Student: The target is a GAF domain-containing protein from Micrococcaceae, possibly just one domain of it.

Target sequence: MTVPQFEEEYVEIPLPAAASAKLADIAASATADVGALLTTISLWRPGTRDLVRVFSTMPGLYRLGGISSELGEDWLQHCVVQQESFLASDQGAIDSDAFEHQDVLGALHLGAAINAVIVHNGRFLGCLNLLDVAGAYSEPSVRRAEAYAEQLAEVLRAL

Starting binder: MKRGFRVSAELTDNDGDWHLRVEVLARQGKEIIKFEFEVNANSYAEVSAKGLEELEAEMNYRGFSEAMKKEVLAAASDLIELLRMTLEKKKAQQ

Predicted structure:
Amino acid sequence: MTVPQFEEEYVEIPLPAAASAKLADIAASATADVGALLTTISLWRPGTRDLVRVFSTMPGLYRLGGISSELGEDWLQHCVVQQESFLASDQGAIDSDAFEHQDVLGALHLGAAINAVIVHNGRFLGCLNLLDVAGAYSEPSVRRAEAYAEQLAEVLRAL
Amino acid sequence: MKRGFRVSAELTDNDGDWHLRVEVLARQGKEIIKFEFEVNANSYAEVSAKGLEELEAEMNYRGFSEAMKKEVLAAASDLIELLRMTLEKKKAQQ
Repeated sequence: MTVPQFEEEYVEIPLPAAASAKLADIAASATADVGALLTTISLWRPGTRDLVRVFSTMPGLYRLGGISSELGEDWLQHCVVQQESFLASDQGAIDSDAFEHQDVLGALHLGAAINAVIVHNGRFLGCLNLLDVAGAYSEPSVRRAEAYAEQLAEVLRAL
Repeated sequence: MKRGFRVSAELTDNDGDWHLRVEVLARQGKEIIKFEFEVNANSYAEVSAKGLEELEAEMNYRGFSEAMKKEVLAAASDLIELLRMTLEKKKAQQ
């Protein structure tokens, strides 16, 4: 199996050290509790309508500052506008237009994903993203991930 | 290539016979260079170490900058580890 590296645009996002430490702590707790082979946190930029990675458990591969600018309209409507978390429970759900990197995720055998929305006072701030093999997640998994997304809201709102 | 390079890899474990194939495309000045290699070992730790050593040697031979080498090695290291994690997860499901 040959797995390509994901390619992406980049921006410097300097975070205070305390904020970075809190992101890492909450991400580690979510990873241990919910389960994930890959955990990232994305910050929403309303002016450019994109997501910037501010945490990654695999920063050599999914680096900090990576930009997700080709978000699917279905995903935007679901996560950003309706502010509902998204669950892809198998490869078929990953293959939908909702995921920007579906061919790369499939090649990595990351066939399940949770995008837990981070919301504060009706404003979408970003997502906690948990990825694992197909079949790893269910609706209860999403509810557990959302508890960590609520903790992340406190960190992201202060940025 | 927005980072100036792309790393691809394939990792298999045939009952303790570990095989790793790595491919790199990288921008060097105006040129795009491509290289690939394969390594085998009797454990994940060995095949991963061999792969990263060979990767660095290939980049040294081609005159990659220190900054580029650091980035390519970090990406490759994470990619190989993620592939191992997915292999172990799939084995546990079987």

Tutor: The structures and binding outcomes here are all computed, with none measured.

Student: The first trial is D78Y. Binder D78, in helix 2, lies against target M58, G60 and L61 and hydrogen-bonds to the backbone of the latter two. Which is predicted to bind more tightly, variant or starting design?

Tutor: The starting design, by far, so it remains the current lead. The variant has no reliable modelled placement. A short carboxylate suits a loop's exposed backbone, and a bulky tyrosine probably cannot reproduce those bonds.

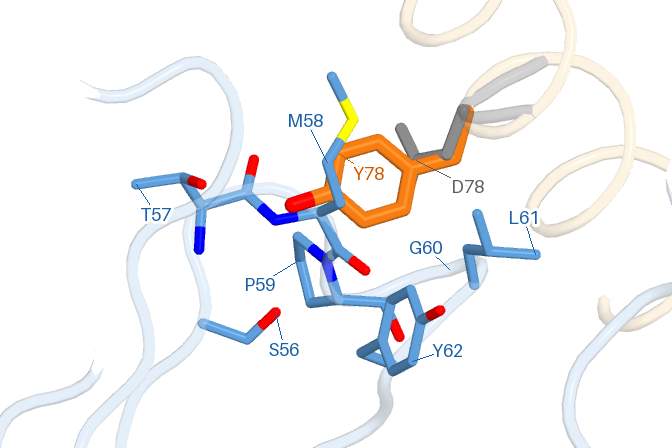
D78Y overlaid on the starting pose beside target S56 through Y62, with the old side chain gray, the new one orange and the target's residues blue. Here and below, any dashes link polar atoms that lie close in one sampled model; some don't hold up in repeat predictions, and the text doesn't count them.

Student: A74W changes a helix 2 alanine that only grazes target G60. Is predicted binding more or less avid?

Tutor: More avid, so A74W becomes the current lead. The tryptophan rests on target P59 and G60, whose proline ring and bare backbone plausibly suit a flat aromatic. Binder M1 and R3 also gain contact with target Y10, M1 through a backbone hydrogen bond as well as packing.

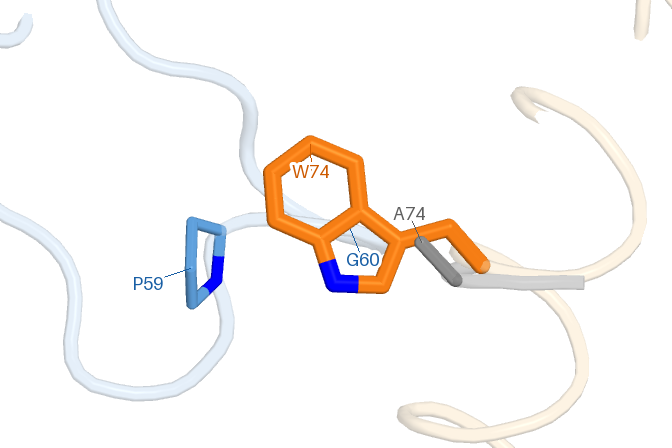
A74W beside target P59 and G60.

Student: Next door, binder A75 brushes target G60 and L61. Is A75L expected to be a better binder than the current lead?

Tutor: No, a poorer one. Leucine reaches target G60, L61, D103 and V104, but the salt bridge to D103 passes from binder R6 to R3, and binder M1 loses target Y10. The added bulk seems to disturb its neighbours.

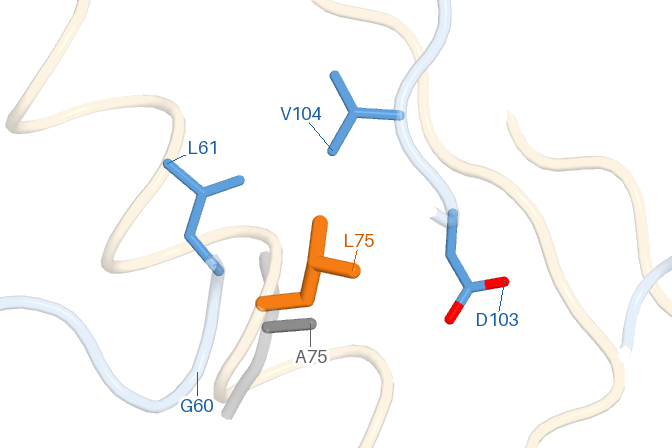
A75L among target G60, L61, D103 and V104.

Student: Binder K89, in helix 2, forms a salt bridge with target D132 and touches V133. Does K89R count as a predicted gain of binding?

Tutor: No, it is neutral, so lysine stays. Arginine keeps both contacts and adds target L37. Either long, positive side chain appears to serve beside this aspartate.

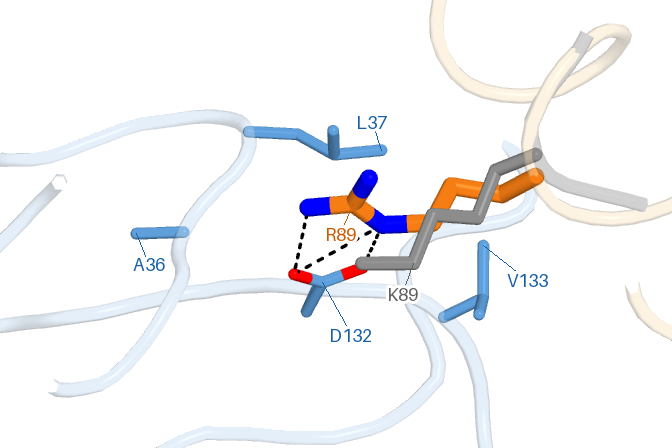
K89R with target A36, L37, D132 and V133.

Student: Binder L25, in strand 2, sits against target P4. Which has the tighter modelled binding, L25M or the current lead?

Tutor: They look equivalent, and leucine stays. Methionine leans on target F6 instead, apparently trading one hydrophobic contact for another.

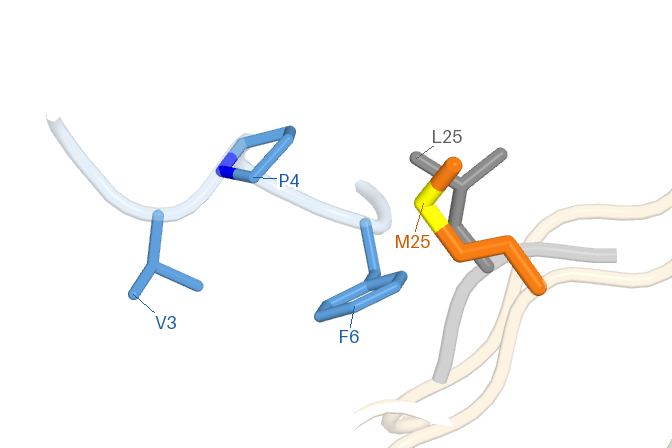
L25M near target V3, P4 and F6.

Student: Binder K90, late in helix 2, rests on target H109 and V133. Does K90P make predicted binding stronger or weaker?

Tutor: Much weaker. Proline hardly reaches V133, the binder shifts, and binder M1 and K2 lose target Y10 and E7, respectively. Proline lacks both lysine's reach and the backbone NH that a helix uses, and either could contribute.

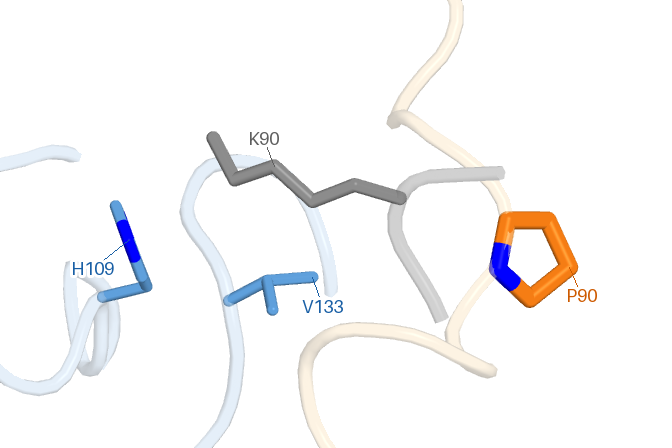
K90P near target H109 and V133.

Student: Binder R6, in strand 1, touches target F6 and forms a salt bridge with D103. Is R6K a better binder in the predictions?

Tutor: No, they are on par, and arginine stays. Lysine preserves both interactions, presumably because it also offers a hydrocarbon stem with a positive tip.

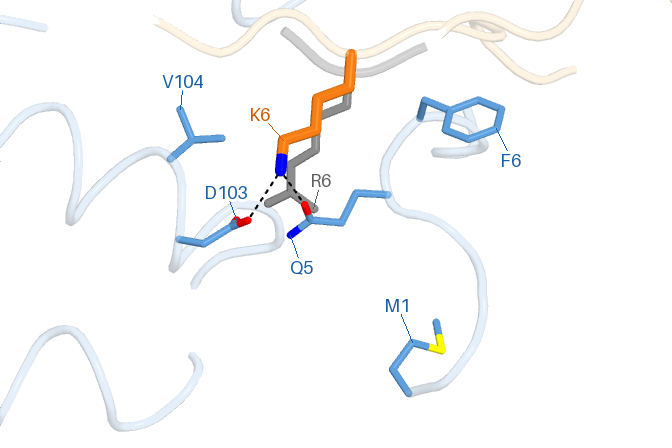
R6K with target M1, Q5, F6, D103 and V104.

Student: Binder E81, in helix 2, just skims target M58. Should we expect E81Q to gain binding?

Tutor: No, it is predicted to lose binding. Glutamine sits more fully against M58, and binder K89 picks up target L37, so the contacts don't explain the loss.

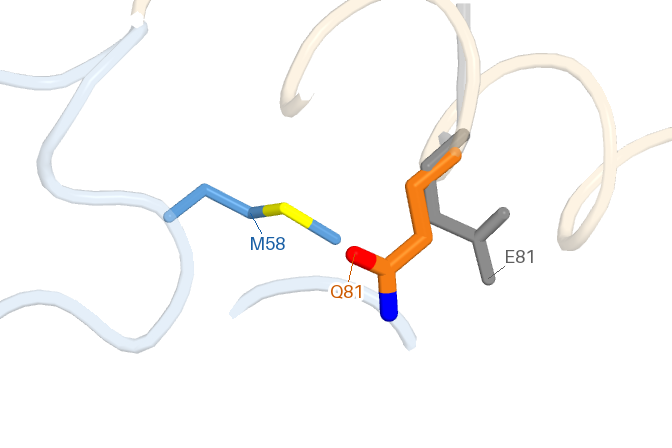
E81Q beside target M58.

Student: R6G returns to the binder arginine that meets target F6 and D103. Which is predicted to hold more tightly, variant or current lead?

Tutor: The current lead. Glycine gives up F6 and the salt bridge. Binder K2 gains a backbone hydrogen bond to target E8 but loses E9, and binder M1 loses target Y10. Since lysine was tolerated, a long positive side chain probably helps here, though glycine may also loosen the strand.

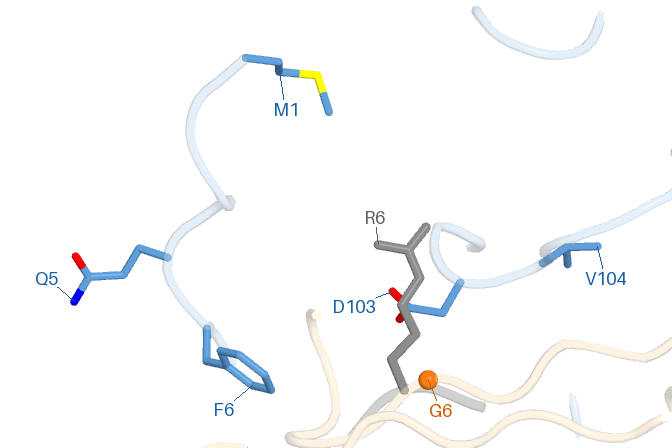
R6G with target M1, Q5, F6, D103 and V104.

Student: Binder A9, also in strand 1, has only a faint contact with target A107. Is A9F modelled as more or less avid?

Tutor: Far less avid. The ring merely grazes target V3, while binder M1 and K2 lose target Y10 and E7. It may disturb the binder's own packing, but the contacts leave the cause uncertain.

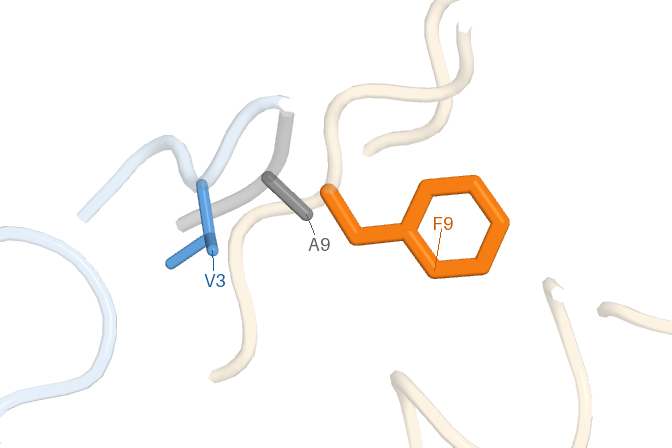
A9F near target V3.

Student: Binder L82, in helix 2, nestles among target L37, M58 and L108. Is L82A expected to be the better binder?

Tutor: No, a much poorer one. Alanine still touches M58 and L108, but both it and binder T86 lose target L37. The small side chain probably leaves this hydrophobic patch underfilled.

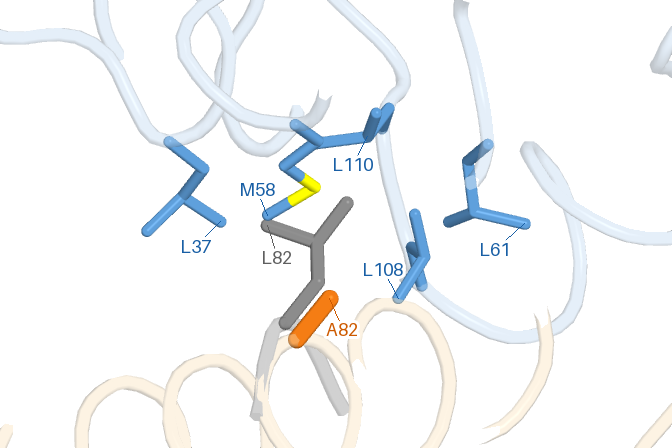
L82A among target L37, M58, L61, L108 and L110.

Student: L82F puts a ring in place of that leucine, against the same three target residues. Is that a predicted gain?

Tutor: No, a large loss. Phenylalanine keeps all three and adds target L110, but the binder moves. Binder K2 gains target E8, while M1 and R3 lose target Y10. With both alanine and phenylalanine faring badly, the patch seems to favor leucine's size and shape.

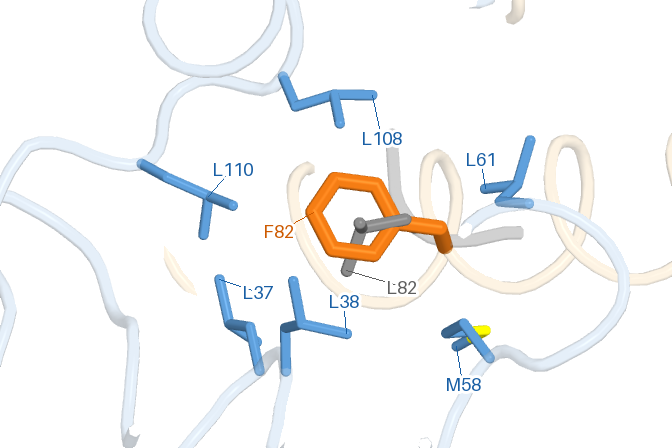
L82F among target L37, L38, M58, L61, L108 and L110.

Student: Binder R27, in strand 2, forms a salt bridge with target E7. Which binds more tightly in the predictions, R27Q or the current lead?

Tutor: Neither, so arginine stays. Glutamine drops the salt bridge and settles against target F6, suggesting that the charge pair is dispensable in this design.

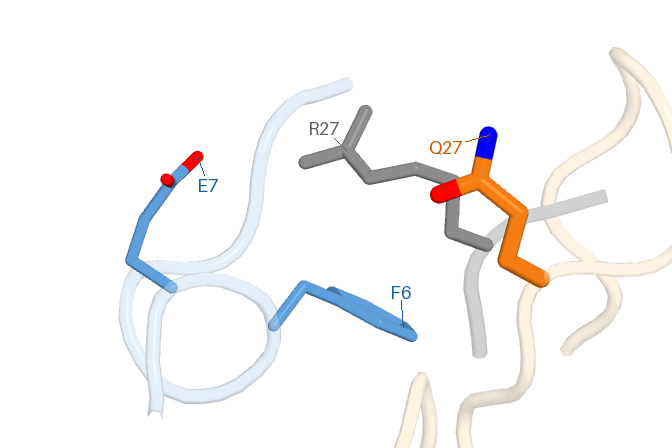
R27Q beside target F6 and E7.

Student: Binder G4, in the N-terminal loop, has no consistent contact with the target. Does G4P raise or lower predicted affinity?

Tutor: It raises it, making G4P/A74W the current lead. Proline only brushes target F6 and E7, but binder M1 gains target V11 and E12, and binder R27 adds packing against E7. Binder R3 also no longer sits close to the like charge of target R63. Proline probably stiffens the loop in a shape that suits its neighbours' contacts.

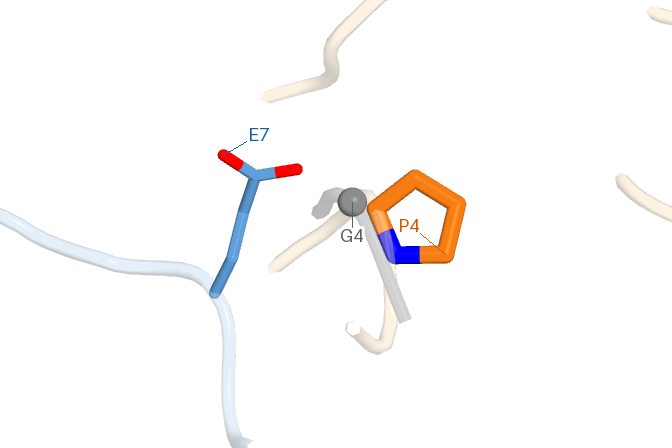
G4P beside target E7.

Student: Binder M1 now lies along target Y10, V11 and E12, with a backbone hydrogen bond to Y10. Is M1R predicted to be a better binder?

Tutor: No, they are on par, and methionine stays. Arginine loses V11 and E12 but keeps the packing and hydrogen bond with Y10. That bond needs no particular side chain, which may explain the tolerance.

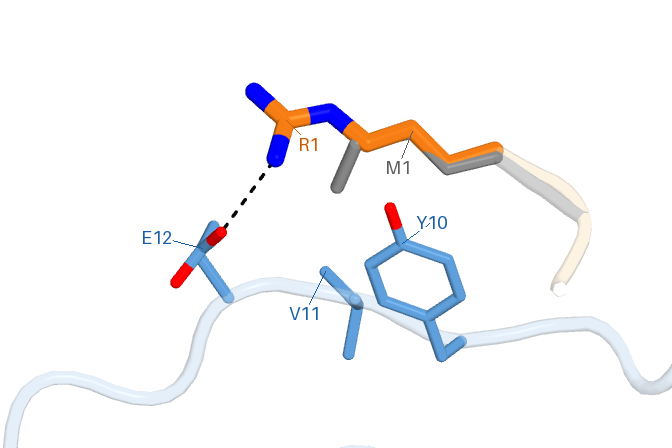
M1R alongside target Y10, V11 and E12.

Student: R27M replaces the binder arginine that now both packs against target E7 and pairs with its charge. Is a gain of binding expected?

Tutor: No, a large loss. Methionine contacts target V3 and F6 instead, binder M1 loses target V11, and binder R3 again approaches the positive charge of target R63. Glutamine also gave up the salt bridge, without penalty, so polarity may matter more than charge. However, R27Q preceded G4P, and the proline loop might depend more on arginine.

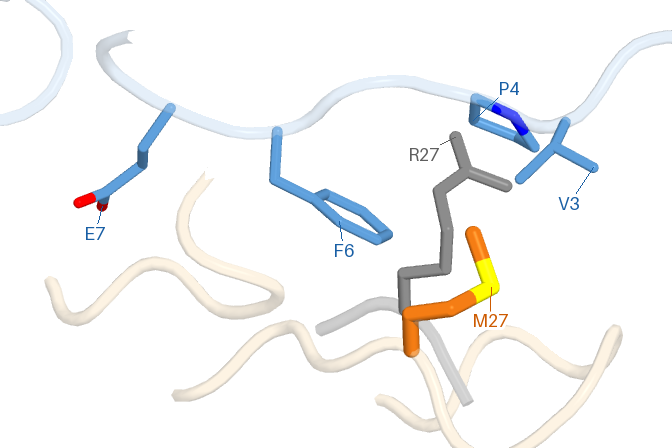
R27M near target V3, P4, F6 and E7.

Student: Binder M85, in helix 2, rests on target L37. Which has the tighter predicted binding, M85R or the current lead?

Tutor: They look equivalent, so methionine stays. Arginine makes only glancing contact with target L37 and M58. This position probably lies at the rim of the hydrophobic patch, where a charge can face water.

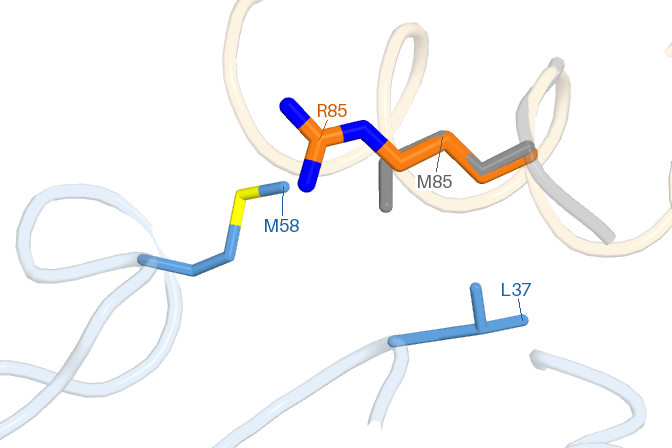
M85R near target L37 and M58.

Student: Which design is best overall?

Tutor: G4P/A74W, with a confidently modelled interface and far better predicted binding than the start.

Final binder: MKRPFRVSAELTDNDGDWHLRVEVLARQGKEIIKFEFEVNANSYAEVSAKGLEELEAEMNYRGFSEAMKKEVLWAASDLIELLRMTLEKKKAQQ

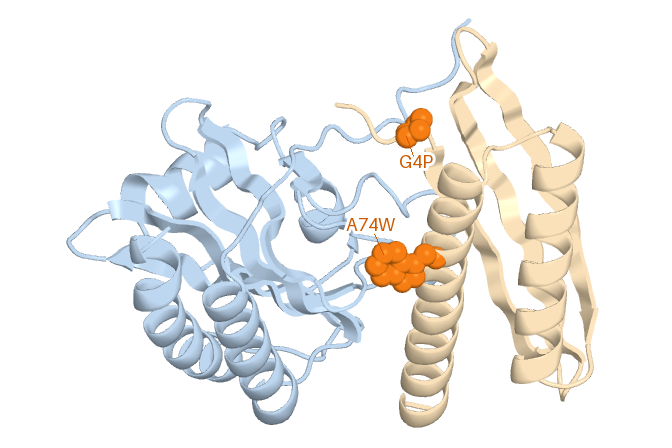
The final complex, with the target pale blue, the binder pale orange and the G4P and A74W side chains as orange spheres.

Student: So what does this target want from a binder?

Tutor: The predictions favor two contact regions. In the first, binder helix 2 presents an aromatic at 74 to target P59 and G60, an aspartate at 78 to the backbone of G60 and L61, and a leucine at 82 to L37, M58 and L110. Binder L79, L83 and T86 extend that surface, though none was varied. Lysine or arginine at 89 pairs with target D132, and 85 accepts methionine or arginine.

In the second, the binder's N-terminal loop runs along target E7 through E12, with backbone hydrogen bonds from binder M1 to Y10 and binder R3 to E8. Proline is favored at binder position 4, and leucine or methionine at 25. Position 27 seems to prefer a polar residue, with arginine the safest choice. Position 6 favors arginine or lysine, although its salt bridge to target D103 is not evident in the final model.

The predictions disfavor extra bulk at binder positions 9, 75 and 78, a much smaller or larger residue at 82, glycine at 6, methionine at 27, glutamine at 81 and proline at 90. Extra local contacts are no guarantee of better predicted binding, and every edit that cost binder M1 its hold on target Y10 fared worse.